A nanobody against a DUF3599 family protein

The target was a DUF3599 family protein from Bacillales, or possibly one domain of it.

Target sequence: MITLYQDCIIIYEIGRDGYGKPIKKNEQFIKCRVKEKYQLVKDKSAKEVVSQLEIIISPDVDVKVDDKVEYEGLEYTIISLKITRNTIGEVVKKVIFV

The binder was a nanobody, numbered here sequentially along its chain.

Starting sequence: EVQLQASGGGFVQPGGSLRLSCAASGATSDAIRAGWFRQAPGKEREFVSAISLSGDDSHYYADSVKGRFTISRDNSKNTVYLQMNSLRAEDTATYYCAWRSYDAGVGGYDYWGQGTQVTVSS

Predicted complex (target, then binder):
């Protein structure tokens, strides 16, 4: 069992204007566990990039690639997600790479 | 535009307390979050705490201040507070308040106050 004792903010868009720019952003304060380590991950275009943080979050938190995360006052873009399921298919862990 | 005024700094001995205030004026309806940052001489500015300016007062702290500092807000006065307890020499810094608008770009906080000095020394 992983204890989520740290804090971060998920920042996501709730609308776009006629030019495709975000109209409004919303925020969700969540508990998390942050590991500061560099590792290779693939972005949405399948290009290998280096992530700076591995962030473990509750399965109940909805996030997607290109959402933002603020941790200790710095903003990062979510590069990829890893979802772990148990043997009956329930999501038990989500990991954000930024 | 938003104008921010930080106040409440001073000299205290270790273990003491101070309360900082950050009052906002101008077009504050676009703001979504307020934060406190600090900078000691010769060091980079570092995050201290942030609080949502919408709804539910969601907030968080840097690990170094958890359990000692409390952020709060009073939206009727457009003011954010930082209660600093159990102060240590390492808390000595100029403290800045900052606000993030809906339109802020990457990196987050687009309005900044002038700092208020906090000095913790025996």
């Amino acid at each position: 069992m992983i204890t989520l004792y740290q804090d971060c903010i998920i920042i996501y868009e709730i609308g776009r204007d006629g030019y495709g720019k975000p109209i409004k952003k919303n925020e969700q304060f969540i508990k998390c566990r942050v590991k500061e380590k560099y590792q290779l991950v693939k972005d949405k275009s399948a290009k290998e990039v280096v992530s700076q943080l591995e962030i473990i979050i509750s399965p109940d938190v909805d996030v997607k690639v290109d959402d933002k995360v603020e941790y200790e006052g710095l903003e990062y873009t979510i590069i990829s997600l890893k979802i772990t399921r148990n043997t009956i298919g329930e999501v038990v862990k989500k990991v954000i790479f930024v | 535009e938003v104008q921010l005024q930080a106040s409440g700094g001073g000299f205290v001995q270790p273990g003491g307390s101070l309360r900082l205030s950050c009052a906002a004026s101008g077009a504050t309806s676009d703001a979504i979050r307020a934060g406190w940052f600090r900078q000691a001489p010769g060091k980079e500015r570092e995050f201290v705490s942030a609080i949502s300016l919408s709804g539910d007062d969601s907030h968080y702290y840097a690990d170094s201040v958890k359990g000692r500092f409390t952020i709060s807000r009073d939206n009727s006065k457009n003011t954010v507070y930082l209660q600093m307890n159990s102060l240590r020499a390492e808390d000595t810094a100029t403290y800045y308040c900052a606000w993030r608008s809906y339109d802020a770009g990457v990196g987050g906080y687009d309005y900044w106050g002038q700092g208020t000095q906090v000095t913790v020394s025996s």

All structures were predicted, and all changes in binding were computed from those modelled interfaces rather than measured.

The site lay across several strands and their adjoining loops. It combined the hydrophobic I9 and F29, the acidic D7, E27, E70, E72 and E75, and the basic K24, K25 and K68. At the start, the binder's CDR1 met the target's I9, E27 and E70, CDR2 rested on F29, and CDR3 reached E70 and E75. The framework also took part, notably through the binder's F47, Y60 and K66. Each mutation was made on the working design, the best obtained up to that point, and compared with it.

The first design changed D to Y at position 103, in CDR3, and the complex was predicted to be tighter than the starting one. The aspartate had made no steady contact. The tyrosine hydrogen-bonded to the target's D17 and packed against P22 and K24, a combination that suits a flat ring tipped with a hydroxyl. Elsewhere, the binder's R100 gained a salt bridge to the target's E27, while its Y109 lost its hydrogen bond and packing with E70. Y103 was carried forward.

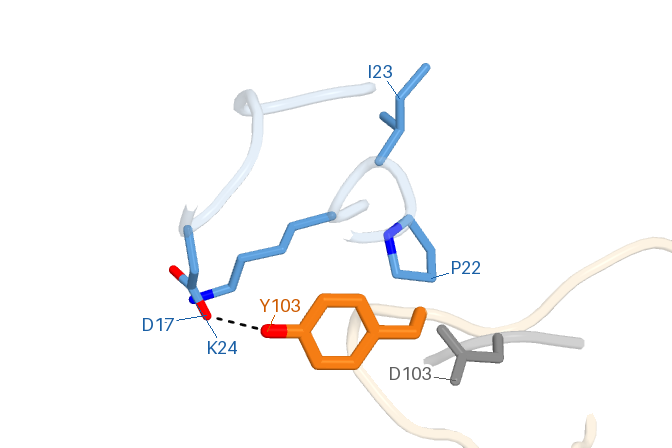
D to Y at position 103 near the target's D17, P22, I23 and K24, with the old side chain gray, the new one orange and target residues blue. In every panel, a dashed line is a polar contact in that particular model; only those that persist from model to model count as bonds in the text.

With A to D at position 50, in CDR2, predicted affinity fell steeply. The alanine had only grazed the target's F29. The variant could not be placed on the target with confidence, so its contacts were unknown, but a larger, charged group may have fitted poorly beside that hydrophobic ring.

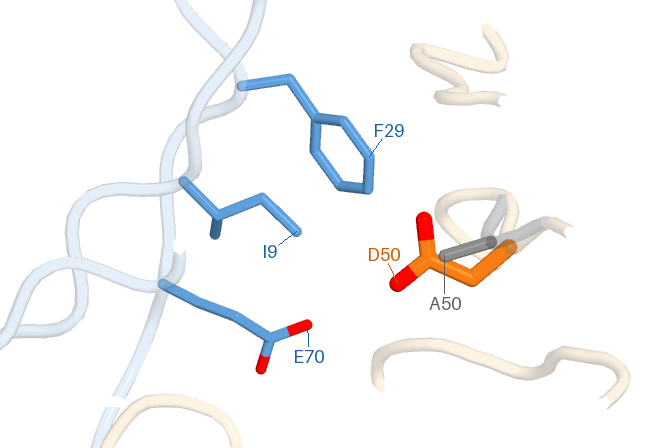
A to D at position 50, laid onto the earlier pose, with the target's I9, F29 and E70.

Given R to Y at position 33, in CDR1, the binder was expected to bind far worse. The arginine had packed on the target's I9, E27 and F29 and formed salt bridges with E27 and E70. No reliable arrangement emerged for the variant. Tyrosine offers a surface for packing, but it presumably could not replace a positive charge held between acidic groups.

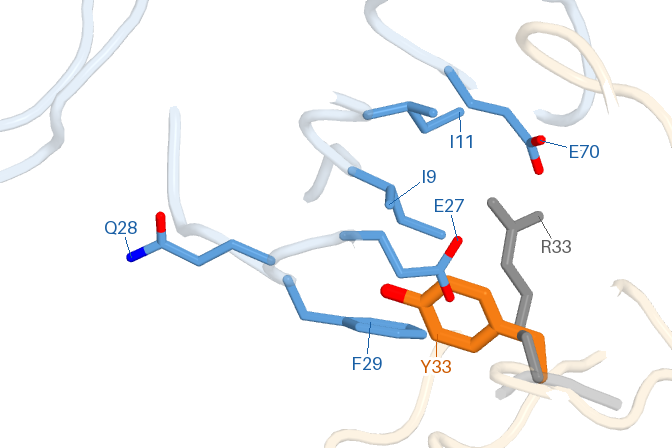
R to Y at position 33, laid onto the earlier pose, with the target's I9, I11, E27, F29 and E70.

The complex bearing A to M at position 50 was predicted to be much looser. Where alanine had lightly met the target's F29, methionine left the binding geometry uncertain. Since a hydrophobic residue and an acidic one had both fared badly, lack of room was the simplest inference.

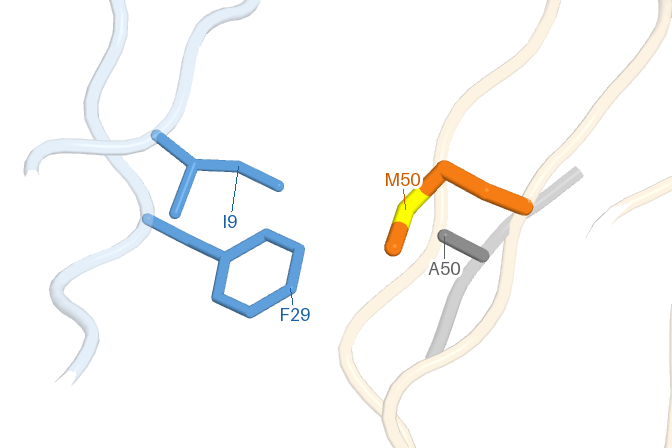
A to M at position 50, with the target's I9 and F29.

For R to E at position 33, the computed affinity showed a large decline. Again there was no dependable model of the complex. Glutamate would have put a negative charge where arginine had paired with the target's E27 and E70. Together with the tyrosine result, this suggested that the interface relied on arginine's charge and reach.

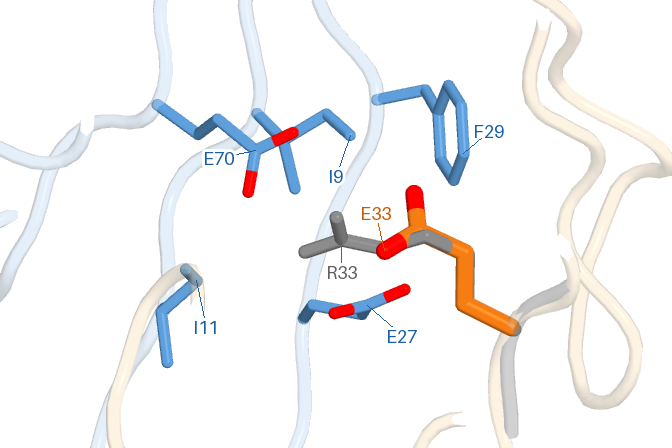
R to E at position 33, laid onto the earlier pose, with the target's I9, I11, E27, F29 and E70.

With G to D at position 105, in CDR3, the binder was expected to bind about as well as the working design. The glycine had no steady partner, and the aspartate merely brushed the target's K25 without forming a salt bridge. The backbone of the binder's A104 gained a hydrogen bond to K25, and its V106 packed on E75, but these brought no clear benefit. The glycine was retained.

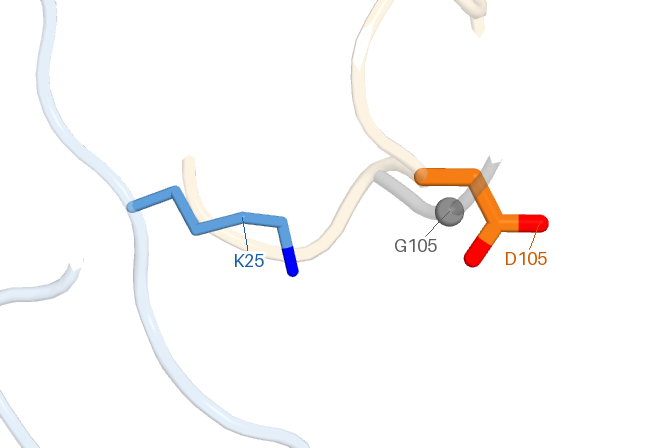
G to D at position 105, with the target's K25.

Changing Y to Q at position 109, in CDR3, gave a looser predicted complex. The tyrosine had by then only skimmed the target's E70, and the glutamine made no lasting contact. The wider interface shifted: the binder's A50 packed on F29, R100 paired with E70, and Y102 packed on K25. However, Y102 lost its backbone hydrogen bond to K25, and Y103 lost its hold on D17 and P22. The ring at 109 may therefore have helped to position the loop.

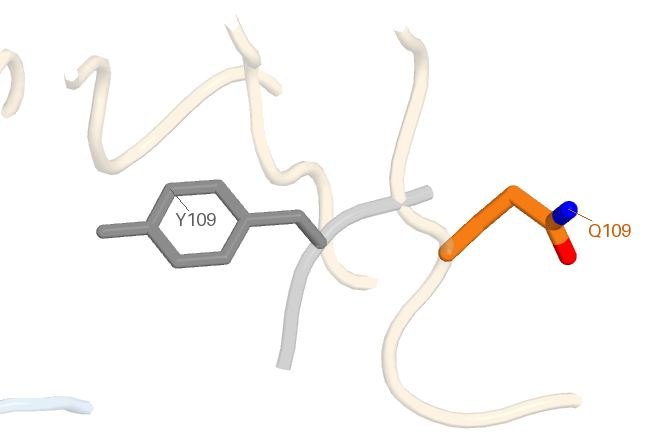
Y to Q at position 109, with the old binder laid onto the new pose and no target residue close enough to be drawn.

Predicted affinity declined with S to L at position 58, in CDR2. Serine and leucine both packed on the target's F29, so the contacts did not explain the difference. Leucine would ordinarily suit an aromatic neighbour, but here it may have been too bulky.

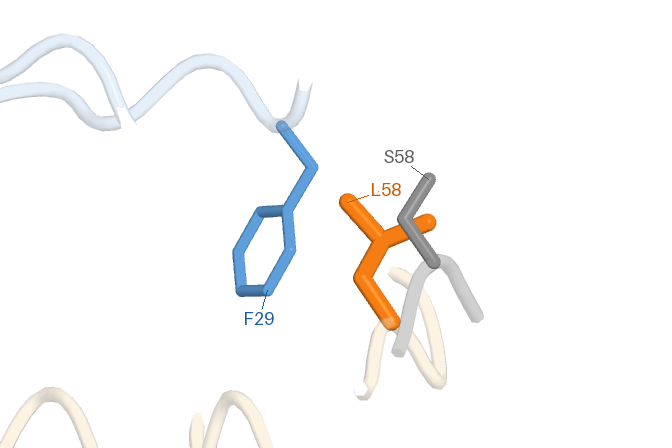
S to L at position 58, with the target's F29.

A binder given G to F at position 108, in CDR3, was expected to bind much more weakly. The glycine had lain just within reach of the target's E75, and the variant yielded no trustworthy placement. The ring may have had no room, or the loop may have needed a backbone shape that glycine adopts more easily.

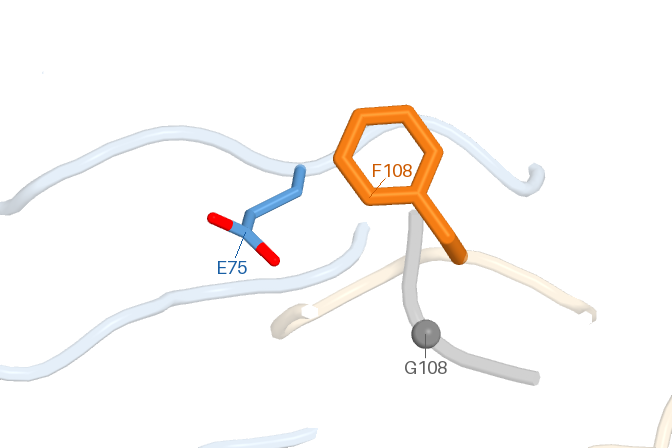
G to F at position 108, with the target's E75.

With V to D at position 106, in CDR3, the modelled complex was tighter than that of the working design. Valine had made no steady contact, whereas aspartate formed salt bridges with the target's K25 and K68. It also came close to the like-charged E75, a cost that the lysines apparently offset. A polar side chain seemed to suit this charged patch, and D106 joined Y103 in the working design.

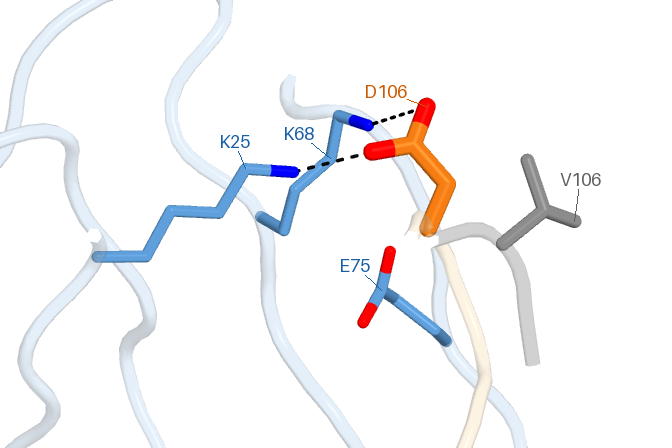
V to D at position 106, with the target's K25, K68 and E75.

On this new background, G to D at position 105 lowered the predicted affinity. As before, a glycine with no steady contact became an aspartate that only grazed the target's K25, which did not account for the decline. The mutation had been neutral beside V106, so adjacent negative charges at 105 and 106 may have disturbed the loop.

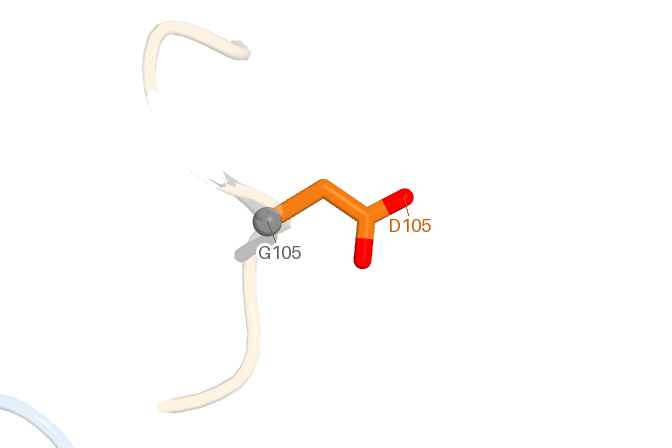
G to D at position 105 in the binder carrying D106, with no target residue close enough to be drawn.

Given Y to Q at position 103, the binder was expected to bind worse. Glutamine kept neither the hydrogen bond to the target's D17 nor the packing on P22 and K24. The binder's Y102 also lost its backbone hydrogen bond to K25, although A104 gained one, and R100 moved near that lysine's like charge. Neither aspartate nor glutamine had engaged this patch, which pointed to the ring as the useful feature.

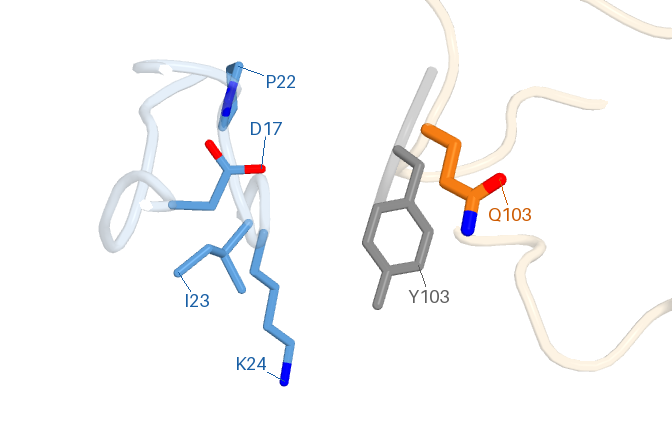
Y to Q at position 103, with the target's D17, P22, I23 and K24.

The complex with S to R at position 52, in CDR2, was predicted to be essentially unchanged in strength. Arginine packed on the target's F29 as serine had, and its charge found no partner. This position evidently tolerated a long, flexible side chain without profiting from it, and the serine stayed.

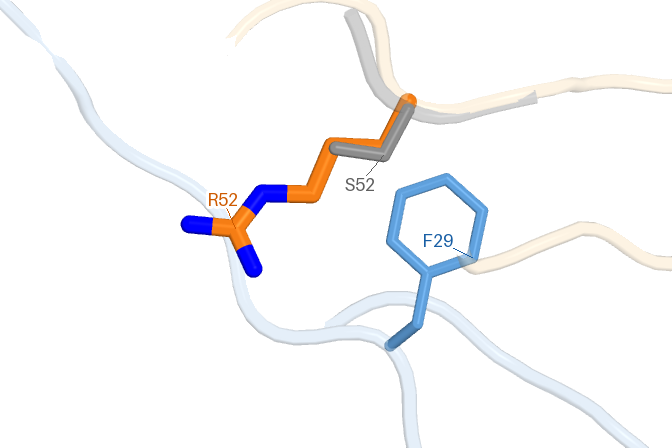
S to R at position 52, with the target's F29.

For D to P at position 57, in CDR2, computed affinity improved. Neither residue made steady contact with the target, and the gains appeared in the nearby framework. The binder's Y60 packed on the target's E70 and hydrogen-bonded to the backbone of E72, while the backbone of Y61 hydrogen-bonded to D7. Proline restricts its own backbone and may have settled this segment, though removing a negative charge near an acidic surface could also have helped. P57 entered the working design.

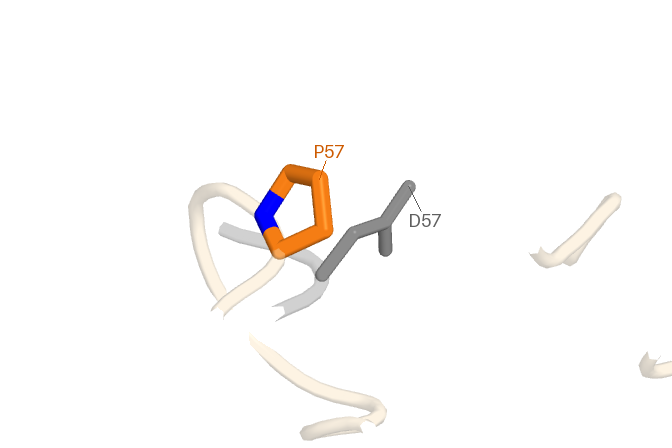
D to P at position 57, with no target residue close enough to be drawn.

With D to T at position 106, the binder was expected to bind no differently. Threonine gave up the salt bridges to the target's K25 and K68, but it packed on E75 and removed the like-charge pairing there. These effects may have roughly cancelled, so a negative charge did not appear essential at this position. D106 was kept.

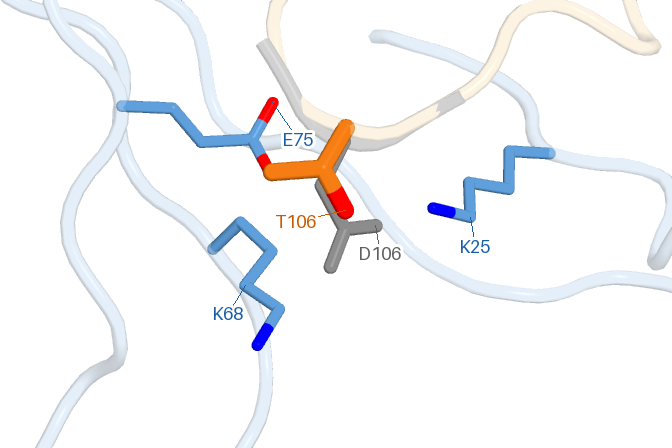
D to T at position 106, with the target's K25, K68 and E75.

The complex bearing I to M at position 51, in CDR2, was predicted to be looser. Both residues made only glancing contact with the target's F29. The binder's R33 gained packing on E27, but Y61 lost its backbone hydrogen bond to D7, and D63 lost its hydrogen bond to Q6 and its packing on E72. The branched isoleucine may have supported the fold that presented those framework residues.

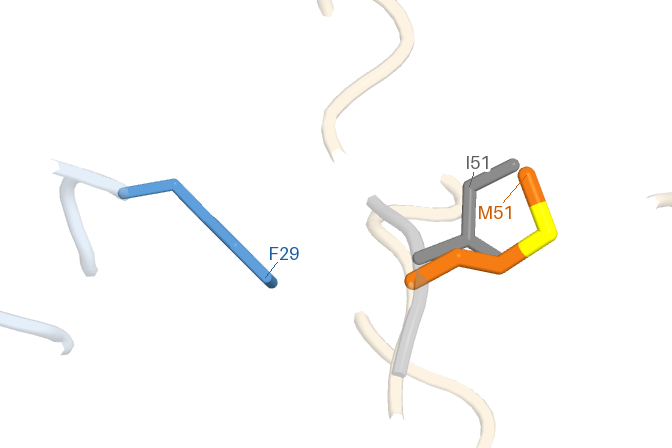
I to M at position 51, with the target's F29.

Modelled affinity fell with Y to D at position 102, in CDR3. The backbone hydrogen bond to the target's K25 survived, but the packing on K24 was lost, and no salt bridge replaced it. A lysine has a long hydrocarbon stem as well as a charge, and K24 seemed better served by a ring lying against it.

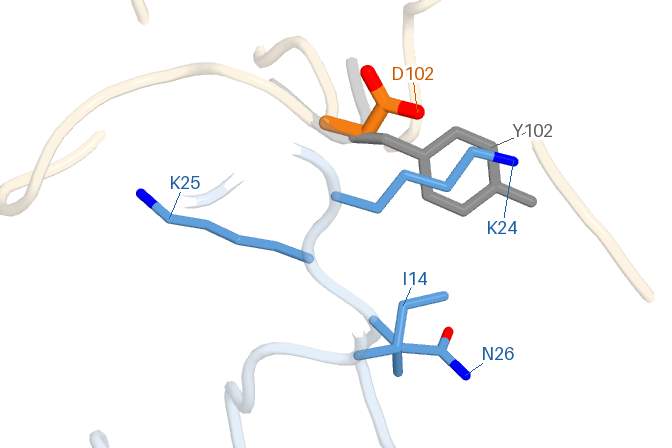
Y to D at position 102, with the target's I14, K24, K25 and N26.

Given S to Y at position 58, the binder was expected to bind far worse. The tyrosine still packed on the target's F29, but the binder's Y60 lost its hydrogen bond to E70, and D63 lost its hydrogen bond to Y71 and its packing on E72. The penalty had grown from leucine to tyrosine, suggesting that bulk here strained the fit, in this case enough to disturb the framework contacts.

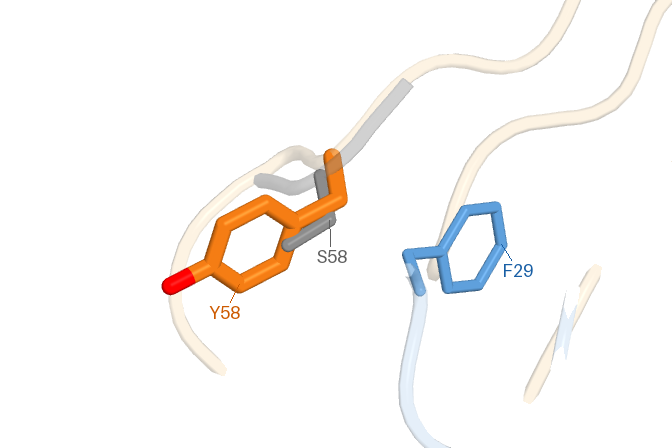
S to Y at position 58, with the target's F29.

The best design overall combined D to Y at position 103, V to D at position 106 and D to P at position 57. It was predicted to bind far better than the starting nanobody, with moderate confidence in the modelled interface.

Final sequence: EVQLQASGGGFVQPGGSLRLSCAASGATSDAIRAGWFRQAPGKEREFVSAISLSGDPSHYYADSVKGRFTISRDNSKNTVYLQMNSLRAEDTATYYCAWRSYYAGDGGYDYWGQGTQVTVSS

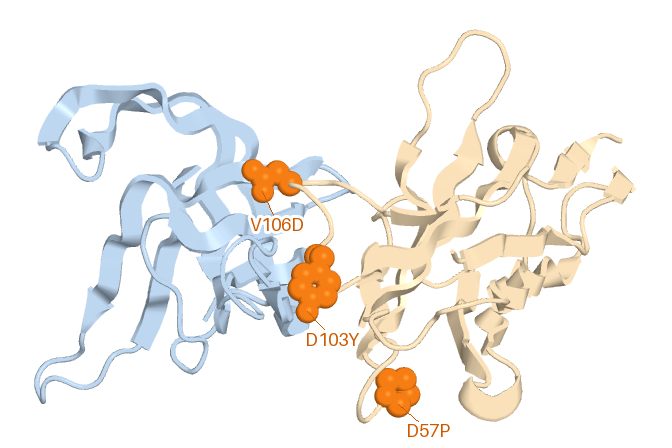
The whole final complex, with the target pale blue, the binder pale orange and the side chains that differ from the start as orange spheres.

The predictions favored a binder with arginine at position 33, packed on the target's I9 and F29 and paired with E27 and E70. In CDR3 they favored tyrosines at 102 and 103 against the target's K24, the latter also reaching D17 and P22, and a small polar residue, aspartate or threonine, at 106 near K25, K68 and E75. The binder's R100 paired with E27 and E75, and its F47, Y60, Y61, D63 and K66 held the surface around Y5, D7 and E70 to G73, although none of these binder residues was tested by mutation. Isoleucine at 51, proline at 57 and tyrosine at 109 were preferred despite little direct contact, probably for their structural roles. The predictions disfavored larger side chains at 50, 58 and 108, loss of the positive charge at 33, replacement of the CDR3 tyrosines with smaller polar residues, and an aspartate at 105 beside one at 106.